# Nanobody edits against a Diversispora SWIM-type domain-containing protein

A helical phenylalanine of the target, a SWIM-type domain-containing protein from Diversispora, lay where the starting nanobody's CDR1, CDR2 and framework converged. Every structure here was computed, and every statement about binding rests on a prediction for the interface, with nothing measured.

Target sequence: MNNFQSDNGEGSSSVLGKRKADKRGPSNTESKRKKAKNKNEPEKRAARIIKTCNKENKKRIERALTEFLHLVGFKEINPTHQEYSVLGPTGHVYTAVISSTVSCSCPDFSLGFHCKHLFFVFLKVLKINSNCYLTYQKALITPELRFIFKKSSKIVLPTEKEIEKLMAIASIKRKPIDGNCSVCMEPLNNGQKLIWCQSGCGNNIHQDCFSEWTTQKVTCVYCRTEWKNRM

Starting nanobody: QVQLQESGGGLVQAGGSLRLSCTYSGQGLIFYADGWFRQAPGKERETVATIVDFDGSTQYADAVKGRFTISRDNAKDTVYLEMNSLKPEDTAVYYCASSGNPDSRLSDYNWGQGTQVTVSS

Co-folded model of the target and the binder:
Amino acid sequence: MNNFQSDNGEGSSSVLGKRKADKRGPSNTESKRKKAKNKNEPEKRAARIIKTCNKENKKRIERALTEFLHLVGFKEINPTHQEYSVLGPTGHVYTAVISSTVSCSCPDFSLGFHCKHLFFVFLKVLKINSNCYLTYQKALITPELRFIFKKSSKIVLPTEKEIEKLMAIASIKRKPIDGNCSVCMEPLNNGQKLIWCQSGCGNNIHQDCFSEWTTQKVTCVYCRTEWKNRM
Amino acid sequence: QVQLQESGGGLVQAGGSLRLSCTYSGQGLIFYADGWFRQAPGKERETVATIVDFDGSTQYADAVKGRFTISRDNAKDTVYLEMNSLKPEDTAVYYCASSGNPDSRLSDYNWGQGTQVTVSS
């Protein structure tokens, strides 16, 4: 039996992670700290620490671990700033940045979400444990960045030929936009908005026709795979 | 998918020394903090020593201060407990554990299986 409940008598609060320096409040009194030439000032995190991984981010972690995501580029800008090119299921390549703040060039991040590309980098590229709080922070401090980058210094990228194969797989997953929509039998390229089966067969359908197809269960018209929300 | 394996326990005379090792294997070996815990028969599990992975800061139970030292070897994915000046009251099963964040409860830690330390008088 896996007993993850708190043991009686050991207290309910965490004992791992207490820092000696957490007893001092942050201080920005530079004159006092600059008199101690050899002392490092405590580093302030650029965003508030996030204590728990919320339900939506747990779903994004699951997607980051299971979806077609591949590292296709890597750039070390400096010892506390690394950039990662992530190929996703739509064939787009986005830049994920891990530094004192984290970011991604993807639409989900621009909407304010901690996107699956950031989780992919933390979990699959940097090999951070899925229970580690760093995976969902908006900001990291220098000791954290140096530690995780040191352990990941041997990033192996696919060859250009392997990247071409991955790009072709993503492209094949979405079928060409030709022929007719299977619901309305009108041409796919008749000016209507298109969506496509990203979880299954890659076939295209008019957005309005898909809405009419889905009654009780959201499934692909062609392959009947459950249509996961990929807004 | 992370496994923690303790070793180095055994029988030792009072005043003696032991070095416990906890080796991590599997996927996702970067955590927030690691620690050693112990449980004597009929008693509750107690904290012995902790170390924060990123900056190396340590904490010790009062009963072991000055006698025990926790350390980490990142290249070997191993956490150590150096135990000196052992006393019969140090007799317990020693467990290593790791935590993903500062506020994790004990039930959320990754635990090892434990290693017996017996200190004879």
């Amino acid at each position: 039996m896996n007993n993850f409940q708190s043991d009686n008598g050991e207290g309910s609060s965490s004992v791992l992670g207490k820092r000696k320096a957490d007893k001092r409040g942050p201080s920005n009194t530079e004159s006092k700290r600059k008199k101690a030439k050899n002392k490092n000032e405590p580093e302030k995190r650029a965003a508030r620490i996030i204590k728990t991984c919320n339900k939506e981010n747990k779903k994004r972690i699951e997607r980051a671990l299971t979806e077609f995501l591949h590292l296709v580029g890597f750039k070390e800008i400096n010892p506390t700033h690394q950039e990662y090119s992530v190929l996703g299921p739509t064939g787009h390549v986005y830049t994920a940045v891990i530094s004192s703040t984290v970011s991604c060039s993807c639409p989900d991040f621009s909407l304010g979400f901690h996107c699956k590309h950031l989780f992919f980098v933390f979990l699959k590229v940097l090999k951070i444990n899925s229970n580690c709080y760093l995976t969902y922070q908006k900001a990291l401090i220098t000791p954290e960045l140096r530690f995780i980058f040191k352990k990941s210094s041997k990033i192996v990228l696919p060859t250009e030929k392997e990247i071409e194969k991955l790009m072709a797989i993503a492209s094949i997953k979405r079928k060409p936009i030709d022929g007719n929509c299977s619901v309305c039998m009108e041409p796919l390229n008749n000016g209507q908005k298109l969506i496509w089966c990203q979880s299954g067969c890659g076939n295209n359908i008019h957005q309005d026709c898909f809405s009419e197809w889905t009654t009780q269960k959201v499934t692909c018209v062609y392959c009947r795979t459950e249509w996961k929300n990929r807004m | 998918q992370v496994q923690l394996q303790e070793s180095g326990g055994g029988l030792v005379q009072a005043g003696g020394s032991l070095r416990l090792s906890c080796t991590y294997s599997g996927q996702g070996l970067i955590f927030y903090a690691d620690g050693w815990f112990r449980q004597a028969p009929g008693k509750e599990r107690e904290t012995v020593a902790t170390i924060v992975d990123f900056d190396g800061s340590t904490q010790y139970a009062d009963a072991v201060k000055g006698r025990f030292t926790i350390s980490r070897d990142n290249a070997k994915d191993t956490v150590y407990l150096e135990m000196n000046s052992l006393k019969p009251e140090d007799t317990a099963v020693y467990y290593c554990a790791s935590s993903g964040n500062p506020d994790s409860r004990l039930s959320d830690y990754n635990w090892g299986q434990g290693t017996q330390v017996t200190v004879s008088s």

Numbering ran sequentially along each chain, with no antibody scheme. That phenylalanine, Phe147, met binder Ile30, Asp53, Phe54 and Asn74. The CDR1 backbone hydrogen-bonded to target Lys127 and Asn129, CDR3 lay against target Tyr133, and several binder residues gathered around target Leu16. Each design was made from the best one so far, called the reference, and compared with it.

Design 1. D53L, in CDR2, gave a large predicted loss. Asp53 had rested against target Phe147, whereas the leucine found no lasting partner and the nanobody took a different pose. A hydrophobic side chain would ordinarily suit an aromatic neighbour, so local chemistry did not explain the result. The starting nanobody remained the reference.

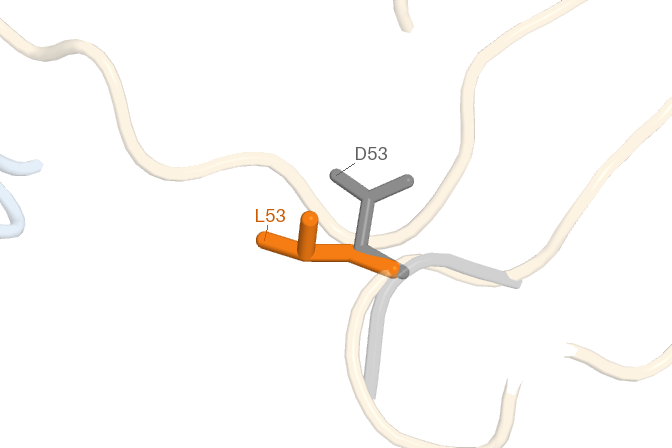
D53L with the old binder laid onto the new pose, old side chain gray and new orange; target residues, blue in close-ups, were too distant to draw. The close-ups each come from a single predicted structure, whose polar contacts are dashed; only those that persist from model to model count as bonds in the text.

Design 2. F31G/F54Q made the nanobody far less likely to bind, by the model. In CDR1, Phe31 had leaned on target Asn129, while Phe54 in CDR2 had covered target Tyr133, Leu134, Pro143, Glu144 and Phe147. The variant could not be placed reliably. A polar amide probably matched that largely hydrophobic patch poorly, although the loss of either ring could have been responsible.

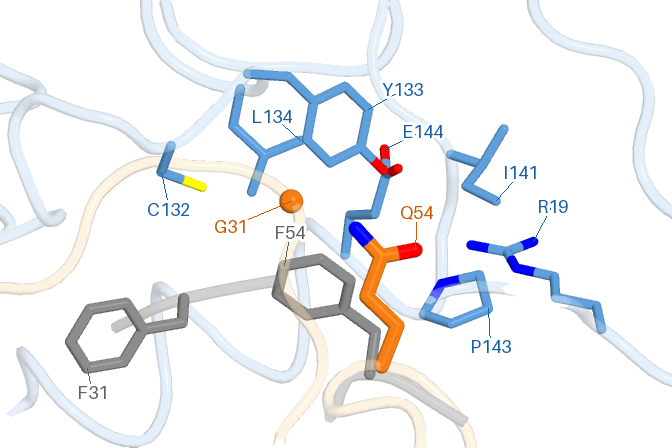
F31G/F54Q laid onto the earlier pose, with target residues including Tyr133, Leu134, Pro143 and Glu144.

Design 3. With I30G/D108A, predicted binding was sharply reduced. Ile30 of CDR1 had nestled among target Ile128, Phe147, Ile148 and Lys151 and shared a backbone hydrogen bond with Asn129. Asp108 of CDR3 had no persistent target contact. No dependable pose emerged. Removal of the isoleucine side chain seemed the likelier cause, but an effect of D108A on loop shape could not be excluded.

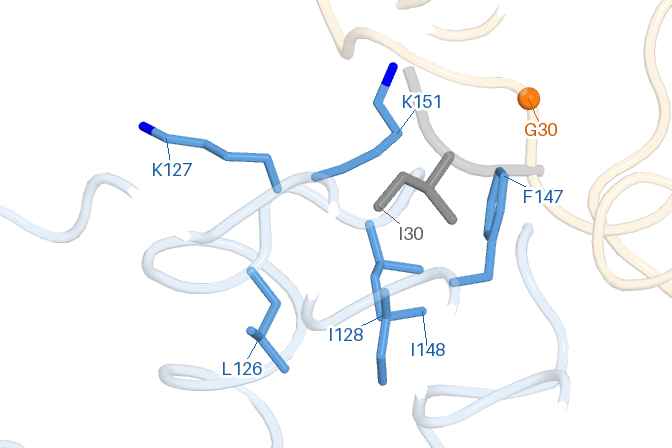
I30G laid onto the earlier pose, among target Ile128, Phe147, Ile148 and Lys151.

Design 4. G28S/S99A produced a large predicted loss. The backbone of Gly28 in CDR1 had hydrogen-bonded to target Asn129, and Ser99 in CDR3 had sat against target Leu16. The new complex was too uncertain for its contacts to be read. Glycine permits backbone angles that serine disfavours, which may have mattered here, but neither edit was tested alone.

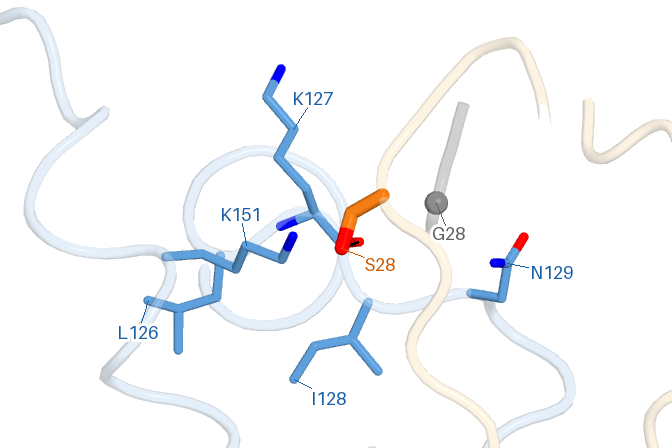
G28S beside target Leu126, Lys127, Ile128, Asn129 and Lys151.

Design 5. F31S/Y109W was less likely to bind, by the model. Tyr109 in CDR3 had hydrogen-bonded to target Ser14 and the backbone of Val15 and Leu16, while resting on Leu16. Tryptophan, bulkier and without a hydroxyl, kept none of this, and Ser31 only grazed target Asn129, Cys132 and Phe147. The pose moved, separating binder Ile30 from target Ile148 and binder Tyr32 from target Gly17. Either edit might have driven the movement.

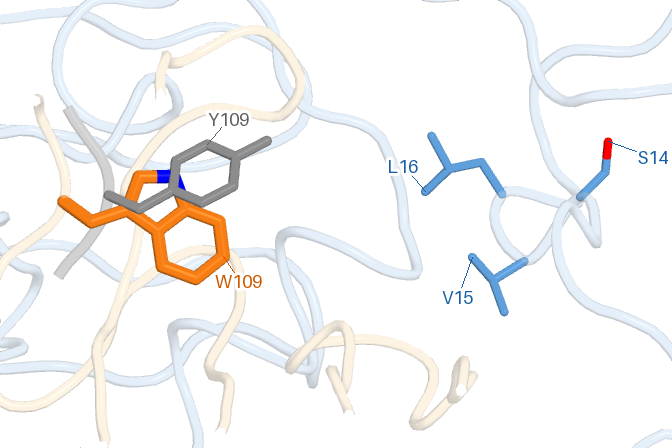
Y109W with target Ser14, Val15 and Leu16.

Design 6. N101S, in CDR3, brought a predicted gain. Both asparagine and serine lay against target Tyr133, so the contact itself offered no clear explanation. The smaller side chain may have fitted more easily beside the ring. As the only edit, N101S earned the credit, and this design became the reference.

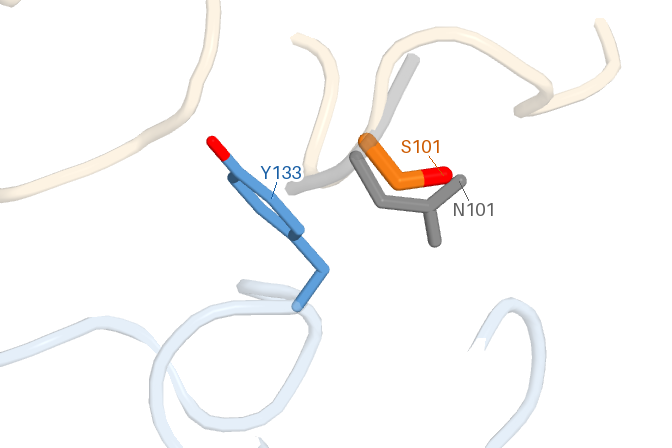
N101S beside target Tyr133, with the old binder laid onto the new pose.

Design 7. I30V/Y32F, both in CDR1, greatly reduced predicted binding. Valine still met target Ile128, Phe147 and Lys151 and kept the backbone bond to Asn129, but lacked the reference's contact with Ile148 and backbone bond to Lys127. Phe32 stayed on target Tyr133 and also touched Gly17. Framework Asn74 lost a backbone hydrogen bond to target Lys151. Valine perhaps underfilled the site, though the missing hydroxyl at position 32 may have contributed.

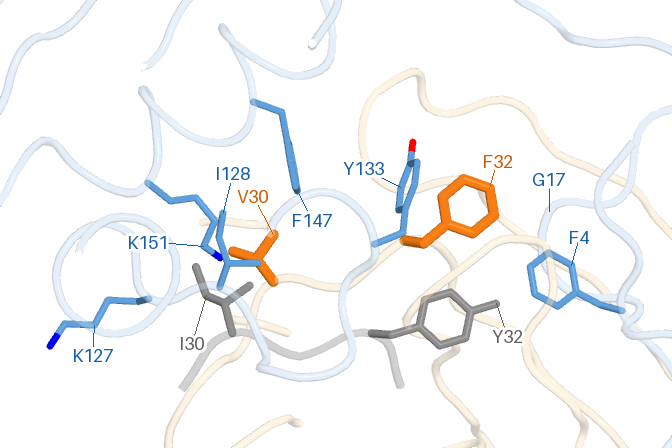
I30V/Y32F with target residues including Gly17, Ile128, Tyr133, Phe147 and Lys151.

Design 8. I30L led to a predicted loss. Leucine preserved the backbone bonds to target Lys127 and Asn129 and the packing against Ile128, Phe147 and Lys151, but no longer reached Ile148. Since the two side chains are isomers, this single edit suggested that the site was sensitive to branching as well as to size and hydrophobicity.

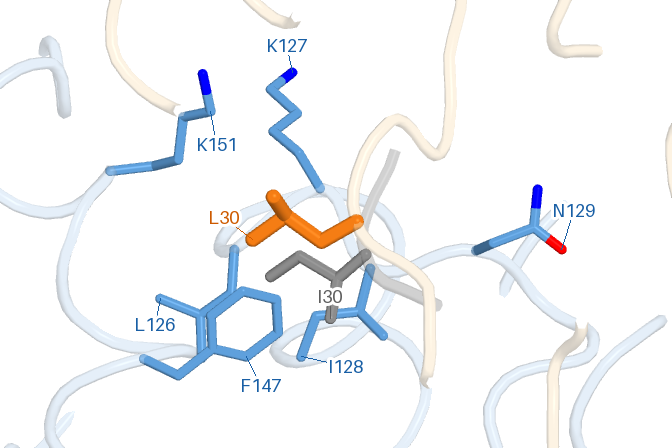
I30L among target Lys127, Ile128, Asn129, Phe147 and Lys151, with the old binder laid onto the new pose.

Design 9. F31P/G100L left the nanobody much less likely to bind, by the model. Phe31 had contacted target Asn129, and Gly100 in CDR3 had paired its backbone with that of target Tyr133. No trustworthy pose was found. Proline could have distorted CDR1, and leucine could have crowded the close backbone approach of CDR3, but the two effects were not separated.

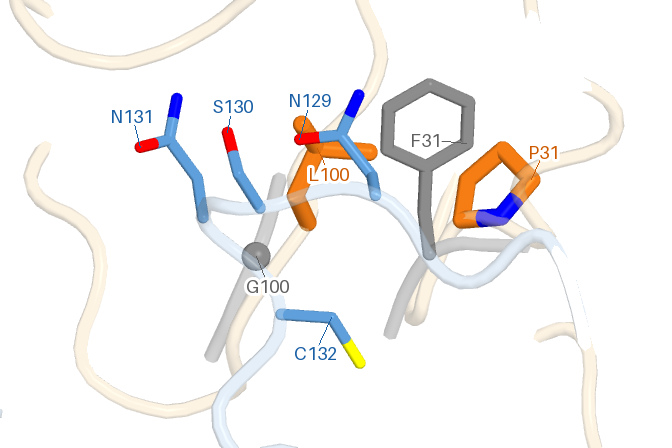
F31P/G100L laid onto the earlier pose, with target Asn129, Ser130, Asn131 and Cys132.

Design 10. For F54E/G100A, the predicted loss was large. In the reference, Phe54 lay across target Pro143, Glu144 and Phe147, and Gly100 held its backbone bond to target Tyr133. The variant's placement was unresolved. Glutamate would have removed aromatic packing and brought a negative charge near Glu144, a plausible penalty, and even a methyl group at position 100 may have added to it.

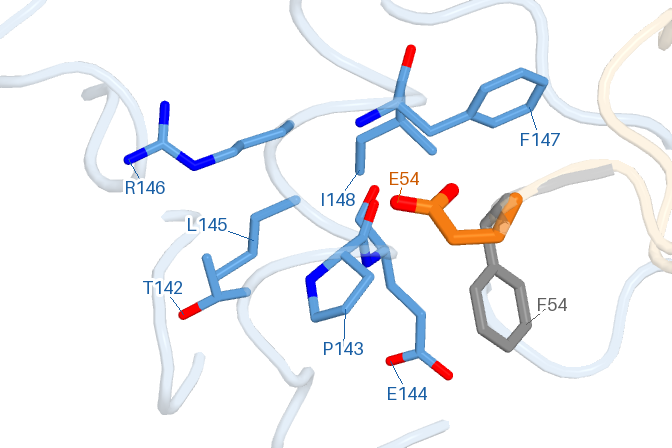
F54E laid onto the earlier pose, with target residues Thr142 through Ile148.

Design 11. L29S/F54Y improved predicted binding. Ser29 in CDR1 retained the bond to target Lys127, which ran between backbones and so needed no leucine side chain. Tyr54 kept an aromatic ring on target Pro143, Glu144 and Phe147. Binder Gln27 gained hydrogen bonds to the backbone of target Ile128 and Ser130, while Ile30 lost target Ile148 and Asn74 lost its bond to target Lys151. The Ile148 contact was therefore apparently dispensable. Neither edit could be credited alone, and both joined N101S in the new reference.

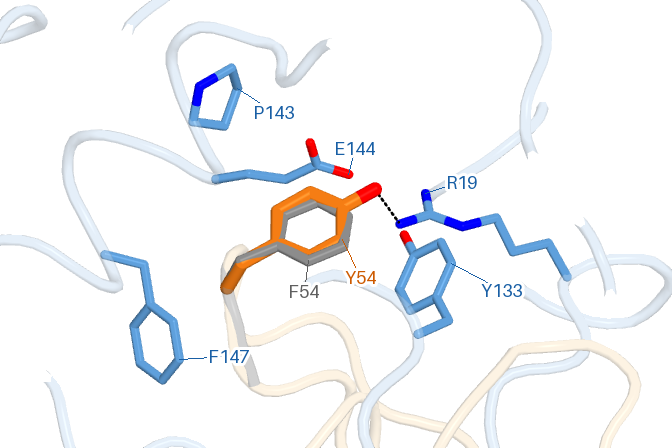
F54Y with target Arg19, Tyr133, Pro143, Glu144 and Phe147, the old binder laid onto the new pose.

Design 12. F31I/Y109F resulted in a large predicted loss. Ile31 still touched target Asn129 and Phe109 still rested on target Leu16, but the tyrosine's hydrogen bonds to the backbone of Val15 and Leu16 were gone. The pose shifted, and binder Ile30 stopped packing against target Lys127. The absent hydroxyl offered one explanation, and the absent ring at position 31 another.

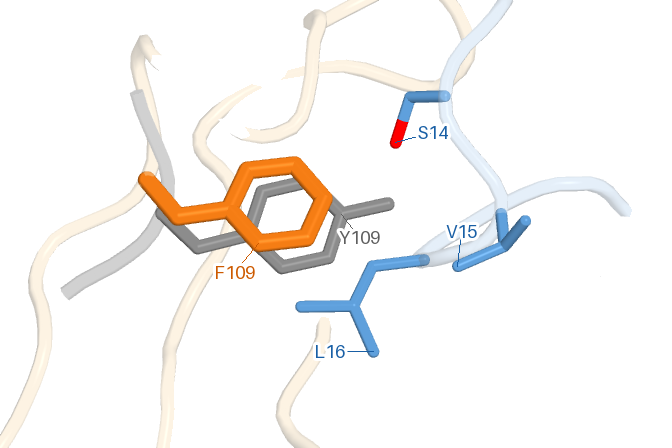
Y109F with target Ser14, Val15 and Leu16.

Design 13. Predicted binding was reduced by Q59D/Y109R. Gln59 in CDR2 had hydrogen-bonded to the backbone of target Lys18, and Tyr109 to that of Val15 and Leu16. Neither charged replacement held a stable contact. As the nanobody moved, its Tyr32 left target Gly17 and its Ile30 lost packing against target Lys127. The original neutral side chains may have suited this stretch of backbone better.

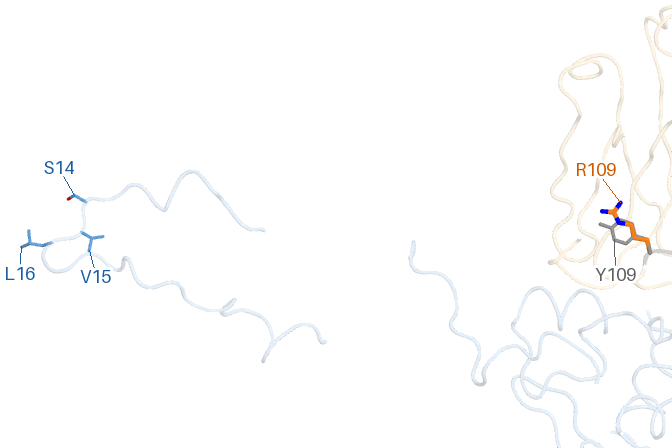
Y109R with target Ser14, Val15 and Leu16.

Design 14. S57R/S98G was far less likely to bind, by the model. Ser57 in CDR2 and Ser98 in CDR3 had only brushed target Arg19 and Leu16, respectively, and their replacements made no lasting contact. In the shifted pose, binder Gln27 traded its bonds to target Ile128 and Ser130 for contacts with Leu123 and Lys124, and binder Tyr32 lost its bond to target Gly17. Repulsion from Arg19 or a looser CDR3 could have caused the shift.

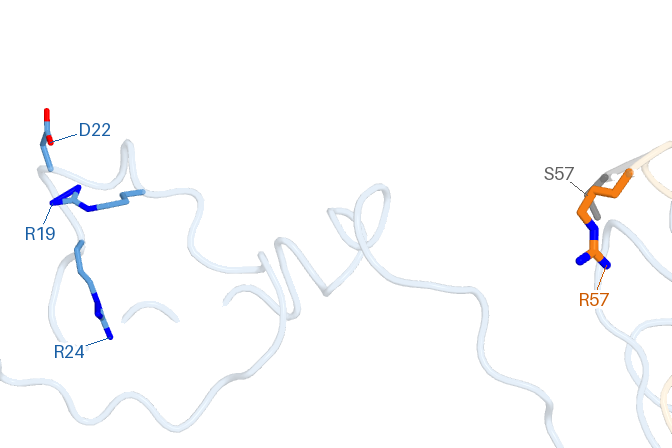
S57R with target Arg19, Asp22 and Arg24.

Design 15. D53L/Y54F yielded a predicted gain and became the reference. Leu53 lay on target Phe147, as the aspartate had, and the restored Phe54 reached target Tyr133 and Leu134 in addition to Pro143, Glu144 and Phe147. The pose shifted, costing binder Gln27 its bonds to the target backbone and binder Asp55 a salt bridge with target Arg19. Broader hydrophobic packing may have outweighed those losses. The same Leu53 and Phe54 pair had fared very poorly in design 1, so its value appeared to depend on L29S, N101S or both.

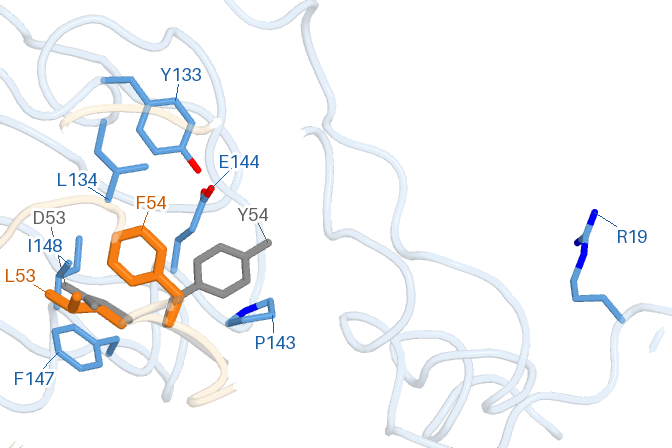
D53L/Y54F with target residues including Tyr133, Leu134, Pro143, Glu144 and Phe147.

Design 15 was the best overall. It carried L29S/D53L/N101S relative to the start, had a confidently modelled interface, and showed a large predicted gain over the starting nanobody.

Final nanobody: QVQLQESGGGLVQAGGSLRLSCTYSGQGSIFYADGWFRQAPGKERETVATIVLFDGSTQYADAVKGRFTISRDNAKDTVYLEMNSLKPEDTAVYYCASSGSPDSRLSDYNWGQGTQVTVSS

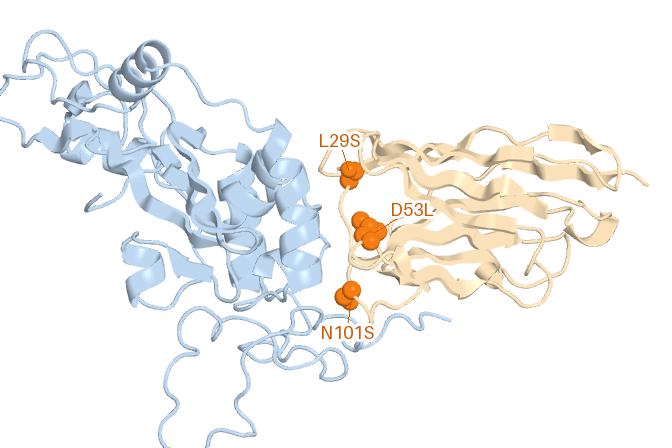
The whole final complex, target pale blue and binder pale orange, with side chains that differ from the start as orange spheres.

The predictions favored a binder that surrounded target Phe147 with hydrophobic side chains: isoleucine at 30, an aromatic ring at 54 and, with serines at 29 and 101, leucine at 53. Backbone hydrogen bonds from binder positions 28 to 30 held target Lys127 and Asn129, with Phe31 resting on the latter. Binder Tyr32, Gly100, Ser101 and Pro102 engaged target Tyr133, where a small side chain at 101 was preferred. Binder Asp77 and Asp103 formed salt bridges with target Lys151 and Lys51, though neither was tested by an edit.

The clearest thing to avoid, by the model, was reshaping Ile30. Paired edits also argued, less directly, against glutamine or glutamate at 54, side chains on Gly28 or Gly100, and replacement of Phe31 or Tyr109, although Tyr109 was not among the final contacts. Overall, the modelled target preferred closely fitted hydrophobic packing beside undisturbed backbone pairing.